Q: The target is translation initiation factor eIF4e from Pleosporales: MAGRFPALTTSNLPPATPQEKSATASPARGSAMLNSIFKSVRVPEFRHKWQFWAEKGVQPGSSSKSSAAEDYANRPKPLGEPIVSVKDFYQHFNNIPLEGLKMRDAIHLFHAGVKPVWEDPRNSRGGSYYFRVPKELAPQFWHEICLLAVGDVLQAAVETKRESFNDDICGISYSMRWNAVQILVWTRDADNEAGKERLLATIVDKISEELKPKNQKDYWYKPHIMHTDFQQDAAAPSAPKTTAPTAE

The starting minibinder is: MKKLKKEIKKAFKGAKSQKEFYEAVEKFANEIDKEDKDGDIDKSSALSILAKAIVLKILESPKIFKKLF

Folding the sequences together gives this model.
């Protein structure tokens, strides 16, 4: 069982949860309560559908000779079904054991239809806020940022009066690093300075006091195009040019 | 819709337990469904307002929801 969906273990990213991970106390209790409440009526739905994803990090010592099959295997993979409600959110969220993630592993929560990769057309002109969060605080930070995302609080902050441009929150990421977690908020338009300012202010205002960044070094914004790997990732096996206009 | 949003905010502010909160959610979900049958509201928009209010209540009152997650 564990080998078909790698479990959260000391050696590898667990993309799908094994049976033991569903034993965290919160998932069963929360799901039962939410199910009880929504039995007789339609469940309130978010404005957008969302999708969780898991991504394995590159293993230490991996060869530069990796095959296309290995590159494909390390791409982010969807976790479960799309999320449309608070009930769906907790049914998935409560079954993703963050404590088992290894270095460079990531969990993503994105708009359904947007892949958590730079090559997705909706990410090609984007960027991310990065929050460097101590490991002990990261699960709480992640929970709060997930709620702000699915509730469109982040979306409302980044939107401008430019209705012909889609000022979107594309998704958010929980990315394991050596001594910390990087939590990313992906925005569609890296040049939207007004939206970026309001987004940061909204995040800082809405998260719990103990989570608020204490030093400016603990958060920054980086356009995707500024990453040294951007052209390589955008040109993965299909190597498409990104100069053509895309629908926005 | 403004009236609905204000009523949800008032009810959620007064909810001090998981049970009171979930009872308020059920009340508004039922009211939305009833008003949709009568053609009085846009159900999709109303449910989205309710979903956002649920999220904000969880963020603002985490002690009420400590066993939810």
């Amino acid at each position: 069982m564990a080998g078909r969906f790698p479990a959260l273990t000391t050696s590898n990213l667990p993309p799908a949860t094994p049976q033991e991970k569903s034993a965290t106390a919160s998932p069963a209790r929360g799901s039962a309560m939410l199910n009880s409440i929504f039995k007789s009526v339609r469940v309130p739905e978010f404005r957008h559908k969302w999708q969780f994803w898991a991504e394995k990090g590159v293993q230490p010592g991996s060869s530069s000779k990796s095959s296309a099959a290995e590159d494909y295997a390390n791409r982010p993979k969807p976790l479960g079904e799309p999320i449309v409600s608070v009930k769906d959110f907790y049914q998935h969220f409560n079954n993703i054991p963050l404590e088992g993630l290894k270095m460079r592993d990531a969990i993503h929560l994105f708009h359904a239809g947007v892949k958590p990769v730079w090559e997705d057309p909706r990410n090609s002109r984007g960027g991310s806020y990065y929050f460097r969060v101590p490991k002990e605080l990261a699960p709480q930070f992640w929970h709060e940022i997930c709620l702000l995302a699915v509730g469109d609080v982040l979306q409302a902050a980044v939107e401008t009066k430019r209705e012909s441009f889609n000022d979107d929150i594309c998704g958010i990421s929980y990315s394991m690093r050596w001594n910390a977690v990087q939590i990313l908020v992906w925005t569609r338009d890296a040049d939207n300075e007004a939206g970026k300012e309001r987004l940061l202010a909204t995040i800082v205002d809405k998260i719990s006091e103990e989570l608020k960044p204490k030093n400016q070094k603990d958060y920054w914004y980086k356009p995707h195009i500024m990453h040294t790997d951007f052209q390589q990732d955008a040109a993965a096996p299909s190597a498409p040019k990104t100069t053509a206009p895309t629908a926005e | 819709m403004k009236k609905l949003k204000k009523e949800i905010k008032k009810a959620f502010k007064g909810a001090k337990s998981q049970k009171e909160f979930y009872e308020a959610v059920e009340k508004f979900a039922n009211e939305i469904d009833k008003e949709d049958k009568d053609g009085d509201i846009d159900k999709s928009s109303a449910l989205s307002i309710l979903a956002k209010a649920i999220v904000l209540k969880i963020l603002e009152s985490p002690k009420i929801f400590k066993k939810l997650f």

A: All structures and binding effects discussed here are computed, not measured.

Q: The first round is F69M, in the binder's tail, where F69 rests against target Y90 and H143. Does it strengthen the binder's hold?

A: No, predicted binding gets weaker. M69 keeps target H143 but trades Y90 for F93. A flat ring probably suits this aromatic patch better than a flexible chain.

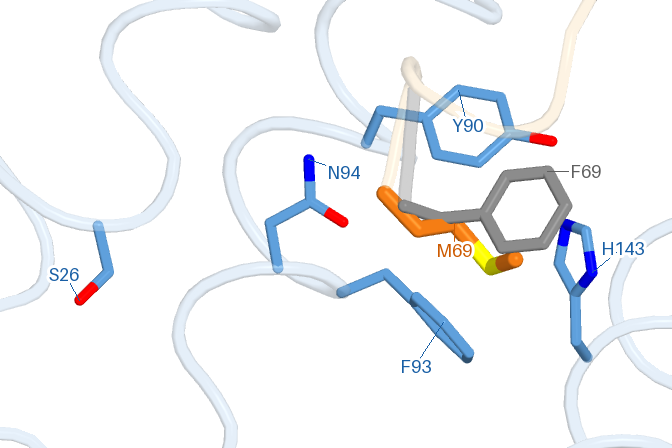
F69M, with the old side chain gray, the new one orange, and target residues including Y90, F93 and H143 blue. Throughout, dashed lines are the polar contacts of just the one model drawn; some don't hold up in repeat predictions, and the text doesn't count them.

Q: Binder Q18, in helix 2, grazes target M33. In what direction, if any, would Q18V move binding?

A: No direction; the prediction stays put. V18 meets target I37, but binder I58 loses target L147, perhaps cancelling the gain.

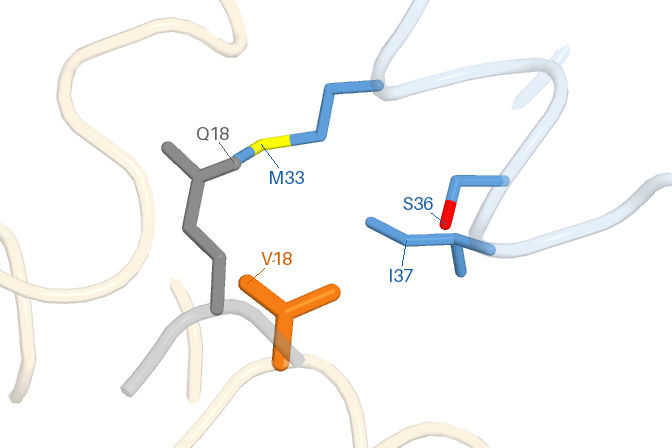
Q18V with target M33, S36 and I37.

Q: Suppose L56Y were present in helix 3, where leucine just brushes target V153. Would this be a poorer binder?

A: Yes, a poorer one is predicted. Y56 contacts target V153 and K206, but the binder shifts, losing contacts with target L34, V86 and L147 while gaining others through its K66. Accommodating the ring may disturb the hydrophobic fit.

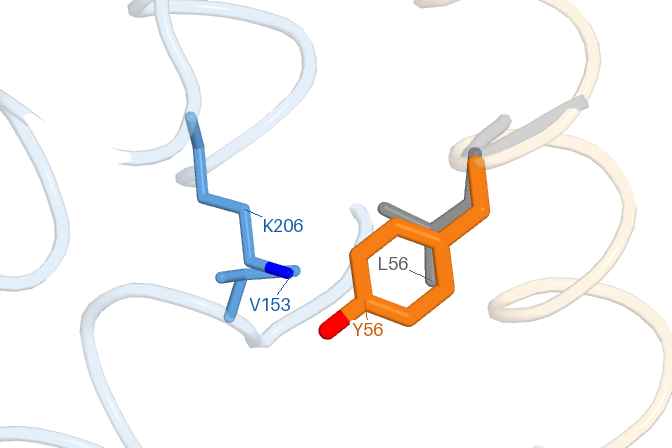
L56Y with target V153 and K206, the old binder overlaid on the new pose.

Q: Binder K43, in helix 3, sits near target R42, another positive charge. Would binding be better or worse after K43Y?

A: Worse, by prediction. Y43 removes the repulsion, lies against target R42 and hydrogen-bonds to it, so the contacts don't explain the decline.

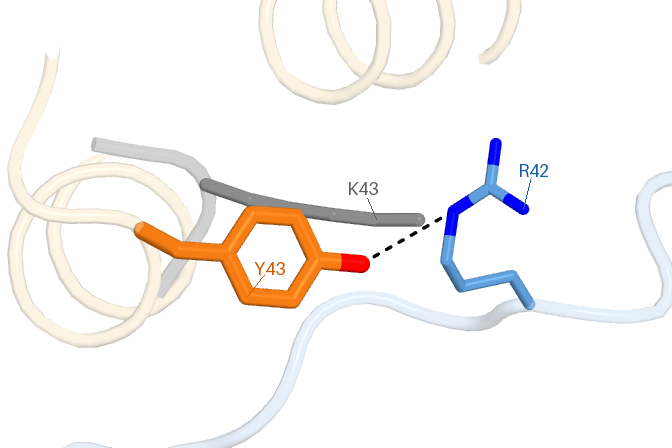
K43Y with target R42.

Q: Binder A29, in helix 2, has no lasting target contact. Does A29V strengthen binding?

A: No, computed binding stays roughly where it was. V29 reaches target P44, but that extra contact seems to add little.

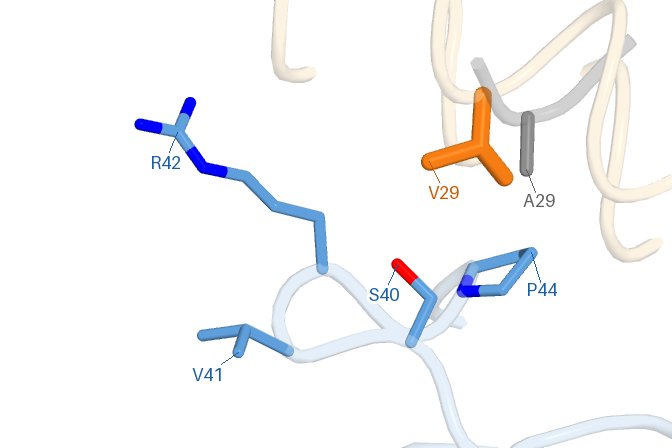
A29V with target S40, V41, R42 and P44.

Q: In the binder's tail, L68 nestles against target L34 and Y90, its backbone hydrogen-bonded to N94. Which way, if any, would L68Y move binding?

A: Downward, in the prediction. Y68 keeps no stable contact, and binder F69 loses target H143. Tyrosine may be too bulky for leucine's place.

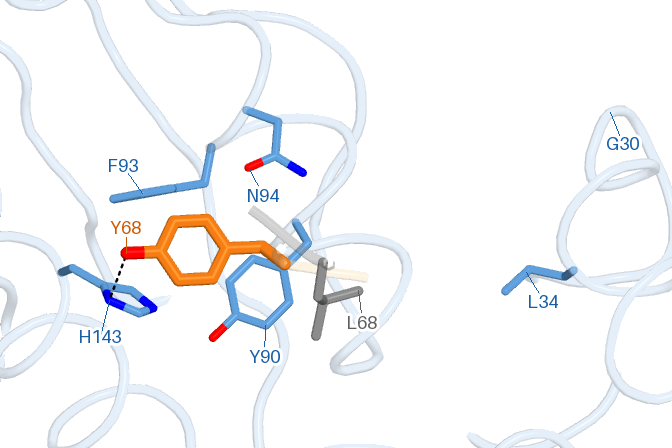
L68Y with target L34, Y90, N94 and H143.

Q: Suppose A29L replaced that noncontacting alanine in helix 2. Would the binder become poorer?

A: No, it is expected to be about as good as before. L29 touches target R42 and P44, but as with valine, added hydrophobic bulk here appears to bring little.

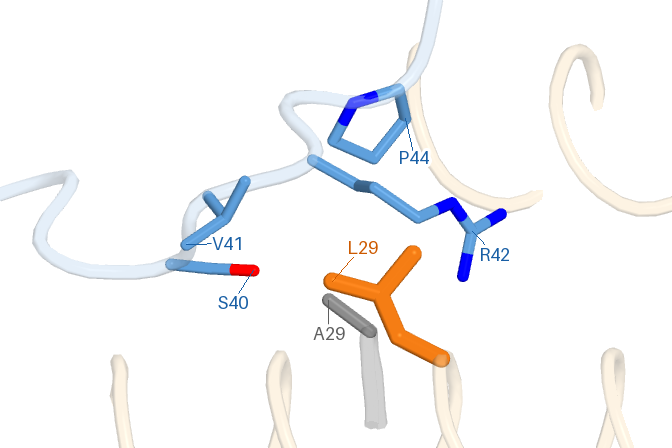
A29L with target S40, V41, R42 and P44.

Q: Would binding be better or worse after L68E, replacing the tail leucine beside target L34 and Y90?

A: Far worse, the prediction says, and the binder can no longer be placed reliably. A charged group is probably costly to bury against those hydrophobic side chains.

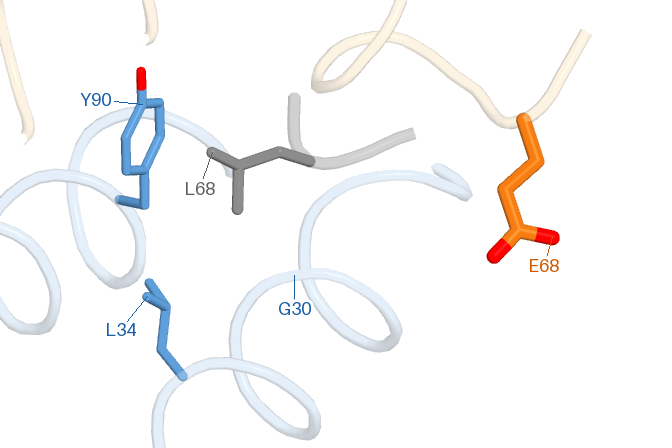
L68E overlaid on the earlier design's pose, with target G30, L34 and Y90.

Q: Binder Y22, in helix 2, leans on target I37. Does Y22L tighten the hold?

A: No, modelled binding is about the same. L22 also contacts target I37, suggesting that this contact needs neither ring nor hydroxyl.

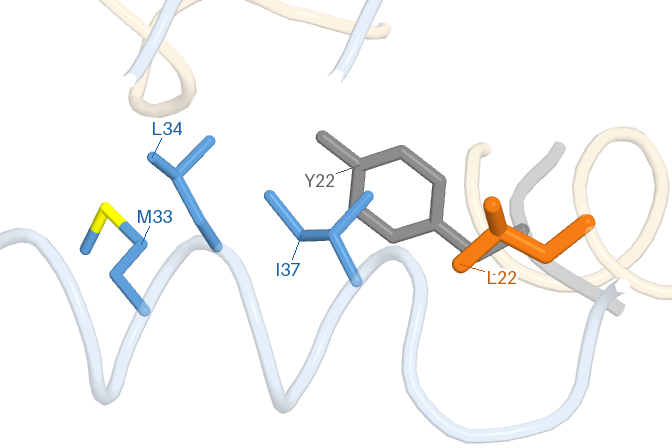
Y22L with target M33, L34 and I37.

Q: L68Q puts a neutral amide where the tail leucine meets target L34 and Y90. In what direction, if any, would binding move?

A: Sharply downward in the prediction, with no dependable bound arrangement. Charge alone therefore cannot explain glutamate's result. All three replacements suggest a need for leucine's nonpolar character and shape.

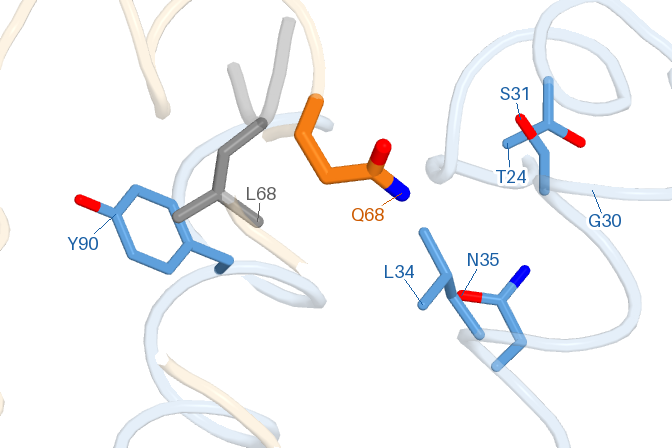
L68Q with target L34, N35 and Y90.

Q: Suppose S48K were present in helix 3, where serine lightly touches target E45, F46 and R47. Would the binder be poorer?

A: Yes, predicted binding is much poorer, and its placement becomes uncertain. Lysine may crowd this spot and repel target R47.

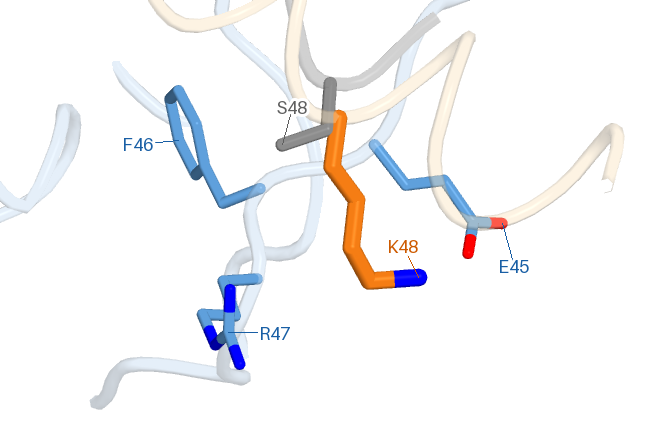
S48K with target E45, F46 and R47.

Q: Binder A51, in helix 3, lies against target P44 and F46. Would binding be better or worse after A51N?

A: Better, as modelled, making this the best design so far in place of the starting sequence. N51 keeps both contacts and hydrogen-bonds to the backbone of target E45. The binder also shifts, bringing its Y22 to target V41 and its A29 to target R42. The amide probably helps by pairing with the target loop's exposed backbone.

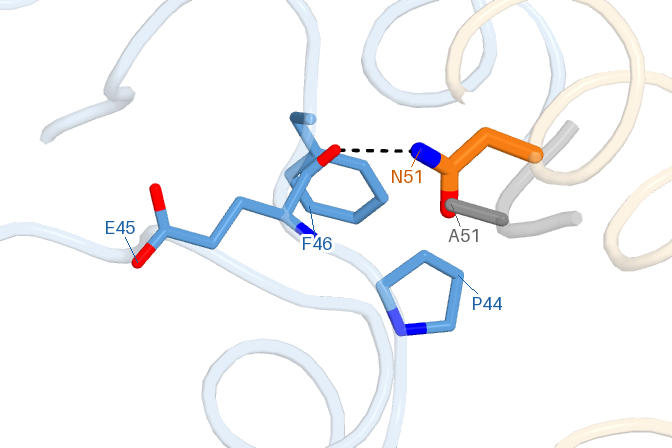
A51N with target P44, E45 and F46.

Q: With A51N carried forward, binder K52 in helix 3 contacts target V153. Does K52L strengthen binding?

A: No, computed binding gets weaker. L52 still contacts target V153, so the cause is unclear. A polar side chain may be preferable near target D152.

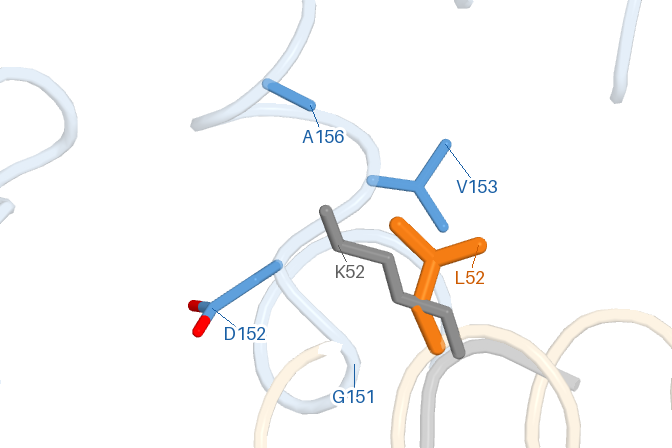
K52L with target G151, D152, V153 and A156.

Q: Binder D33, in helix 2, forms a salt bridge with target R42. Which way, if any, would D33W move binding?

A: Downward, by prediction. W33 meets target G30, M33 and L34 as the binder repositions. Both the salt bridge and binder A29's contacts with target R42 disappear, which likely outweighs the new packing.

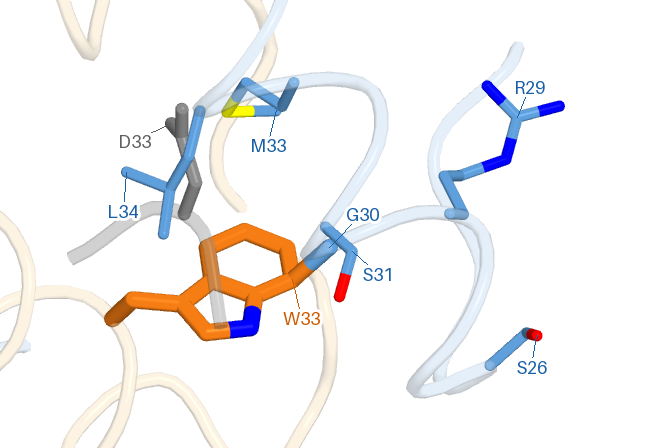
D33W with target G30, M33 and L34, the old binder overlaid on the new pose.

Q: Suppose K52Q replaced the lysine against target V153. Would this become a poorer binder?

A: No, a better one is predicted, and the change joins A51N in the best design so far. Q52 contacts target D152 and V153, with a hydrogen bond between its backbone and that of target G151. Binder S44 and S48 gain hydrogen bonds to target R47 and D152, respectively. Glutamine, uncharged yet more polar than leucine, may let helix 3 settle against these loops.

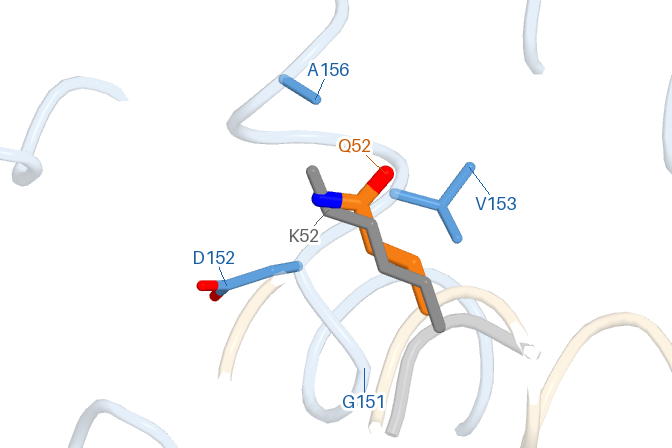
K52Q with target G151, D152, V153 and A156.

Q: Binder Y22 now touches target I37 and V41. Would binding be better or worse after Y22F?

A: Better, according to the prediction, so this change is kept too. F22 rests against target F38 and V43 instead, while binder E26 gains contact with target V41 and a hydrogen bond to the backbone of target R42. Since leucine made little difference, albeit in the starting design, the benefit may come from keeping the ring while shedding its hydroxyl.

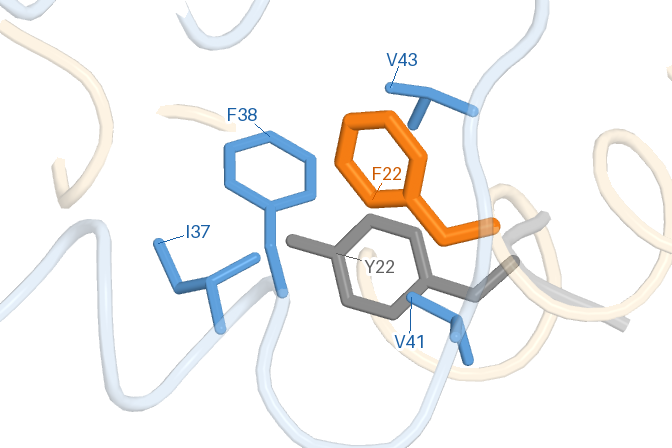
Y22F with target I37, F38, V41 and V43.

Q: Which design is best overall?

A: The one combining A51N, K52Q and Y22F, predicted to bind far better than the start: MKKLKKEIKKAFKGAKSQKEFFEAVEKFANEIDKEDKDGDIDKSSALSILNQAIVLKILESPKIFKKLF

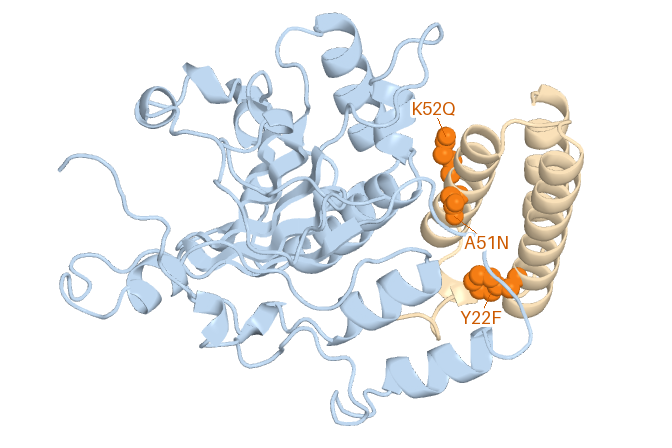
The final complex, with the target pale blue, the binder pale orange, and the side chains of Y22F, A51N and K52Q as orange spheres.

Q: What does this target want from a binder?

A: The predictions favor hydrophobic packing supported by hydrogen bonds to the target's loops. Binder V25, A29, L50 and I54 gather around target P44, while binder V55, I58 and L59 cover target L147. In the binder's tail, leucine at 68 and phenylalanine at 69 are favored against target Y90, and in helix 2, phenylalanine at 22 against target F38 and V43.

Among polar groups, they favor neutral amides at binder 51 and 52, a small serine at 48 beside target R47 and D152, and aspartate at 33 opposite target R42.

They most strongly disfavor glutamate or glutamine at binder 68 and lysine at 48. They also count against tyrosine at 43, 56 or 68, tryptophan at 33, leucine at 52 and methionine at 69. Extra hydrophobic contact at binder 18 or 29 brings no clear predicted gain.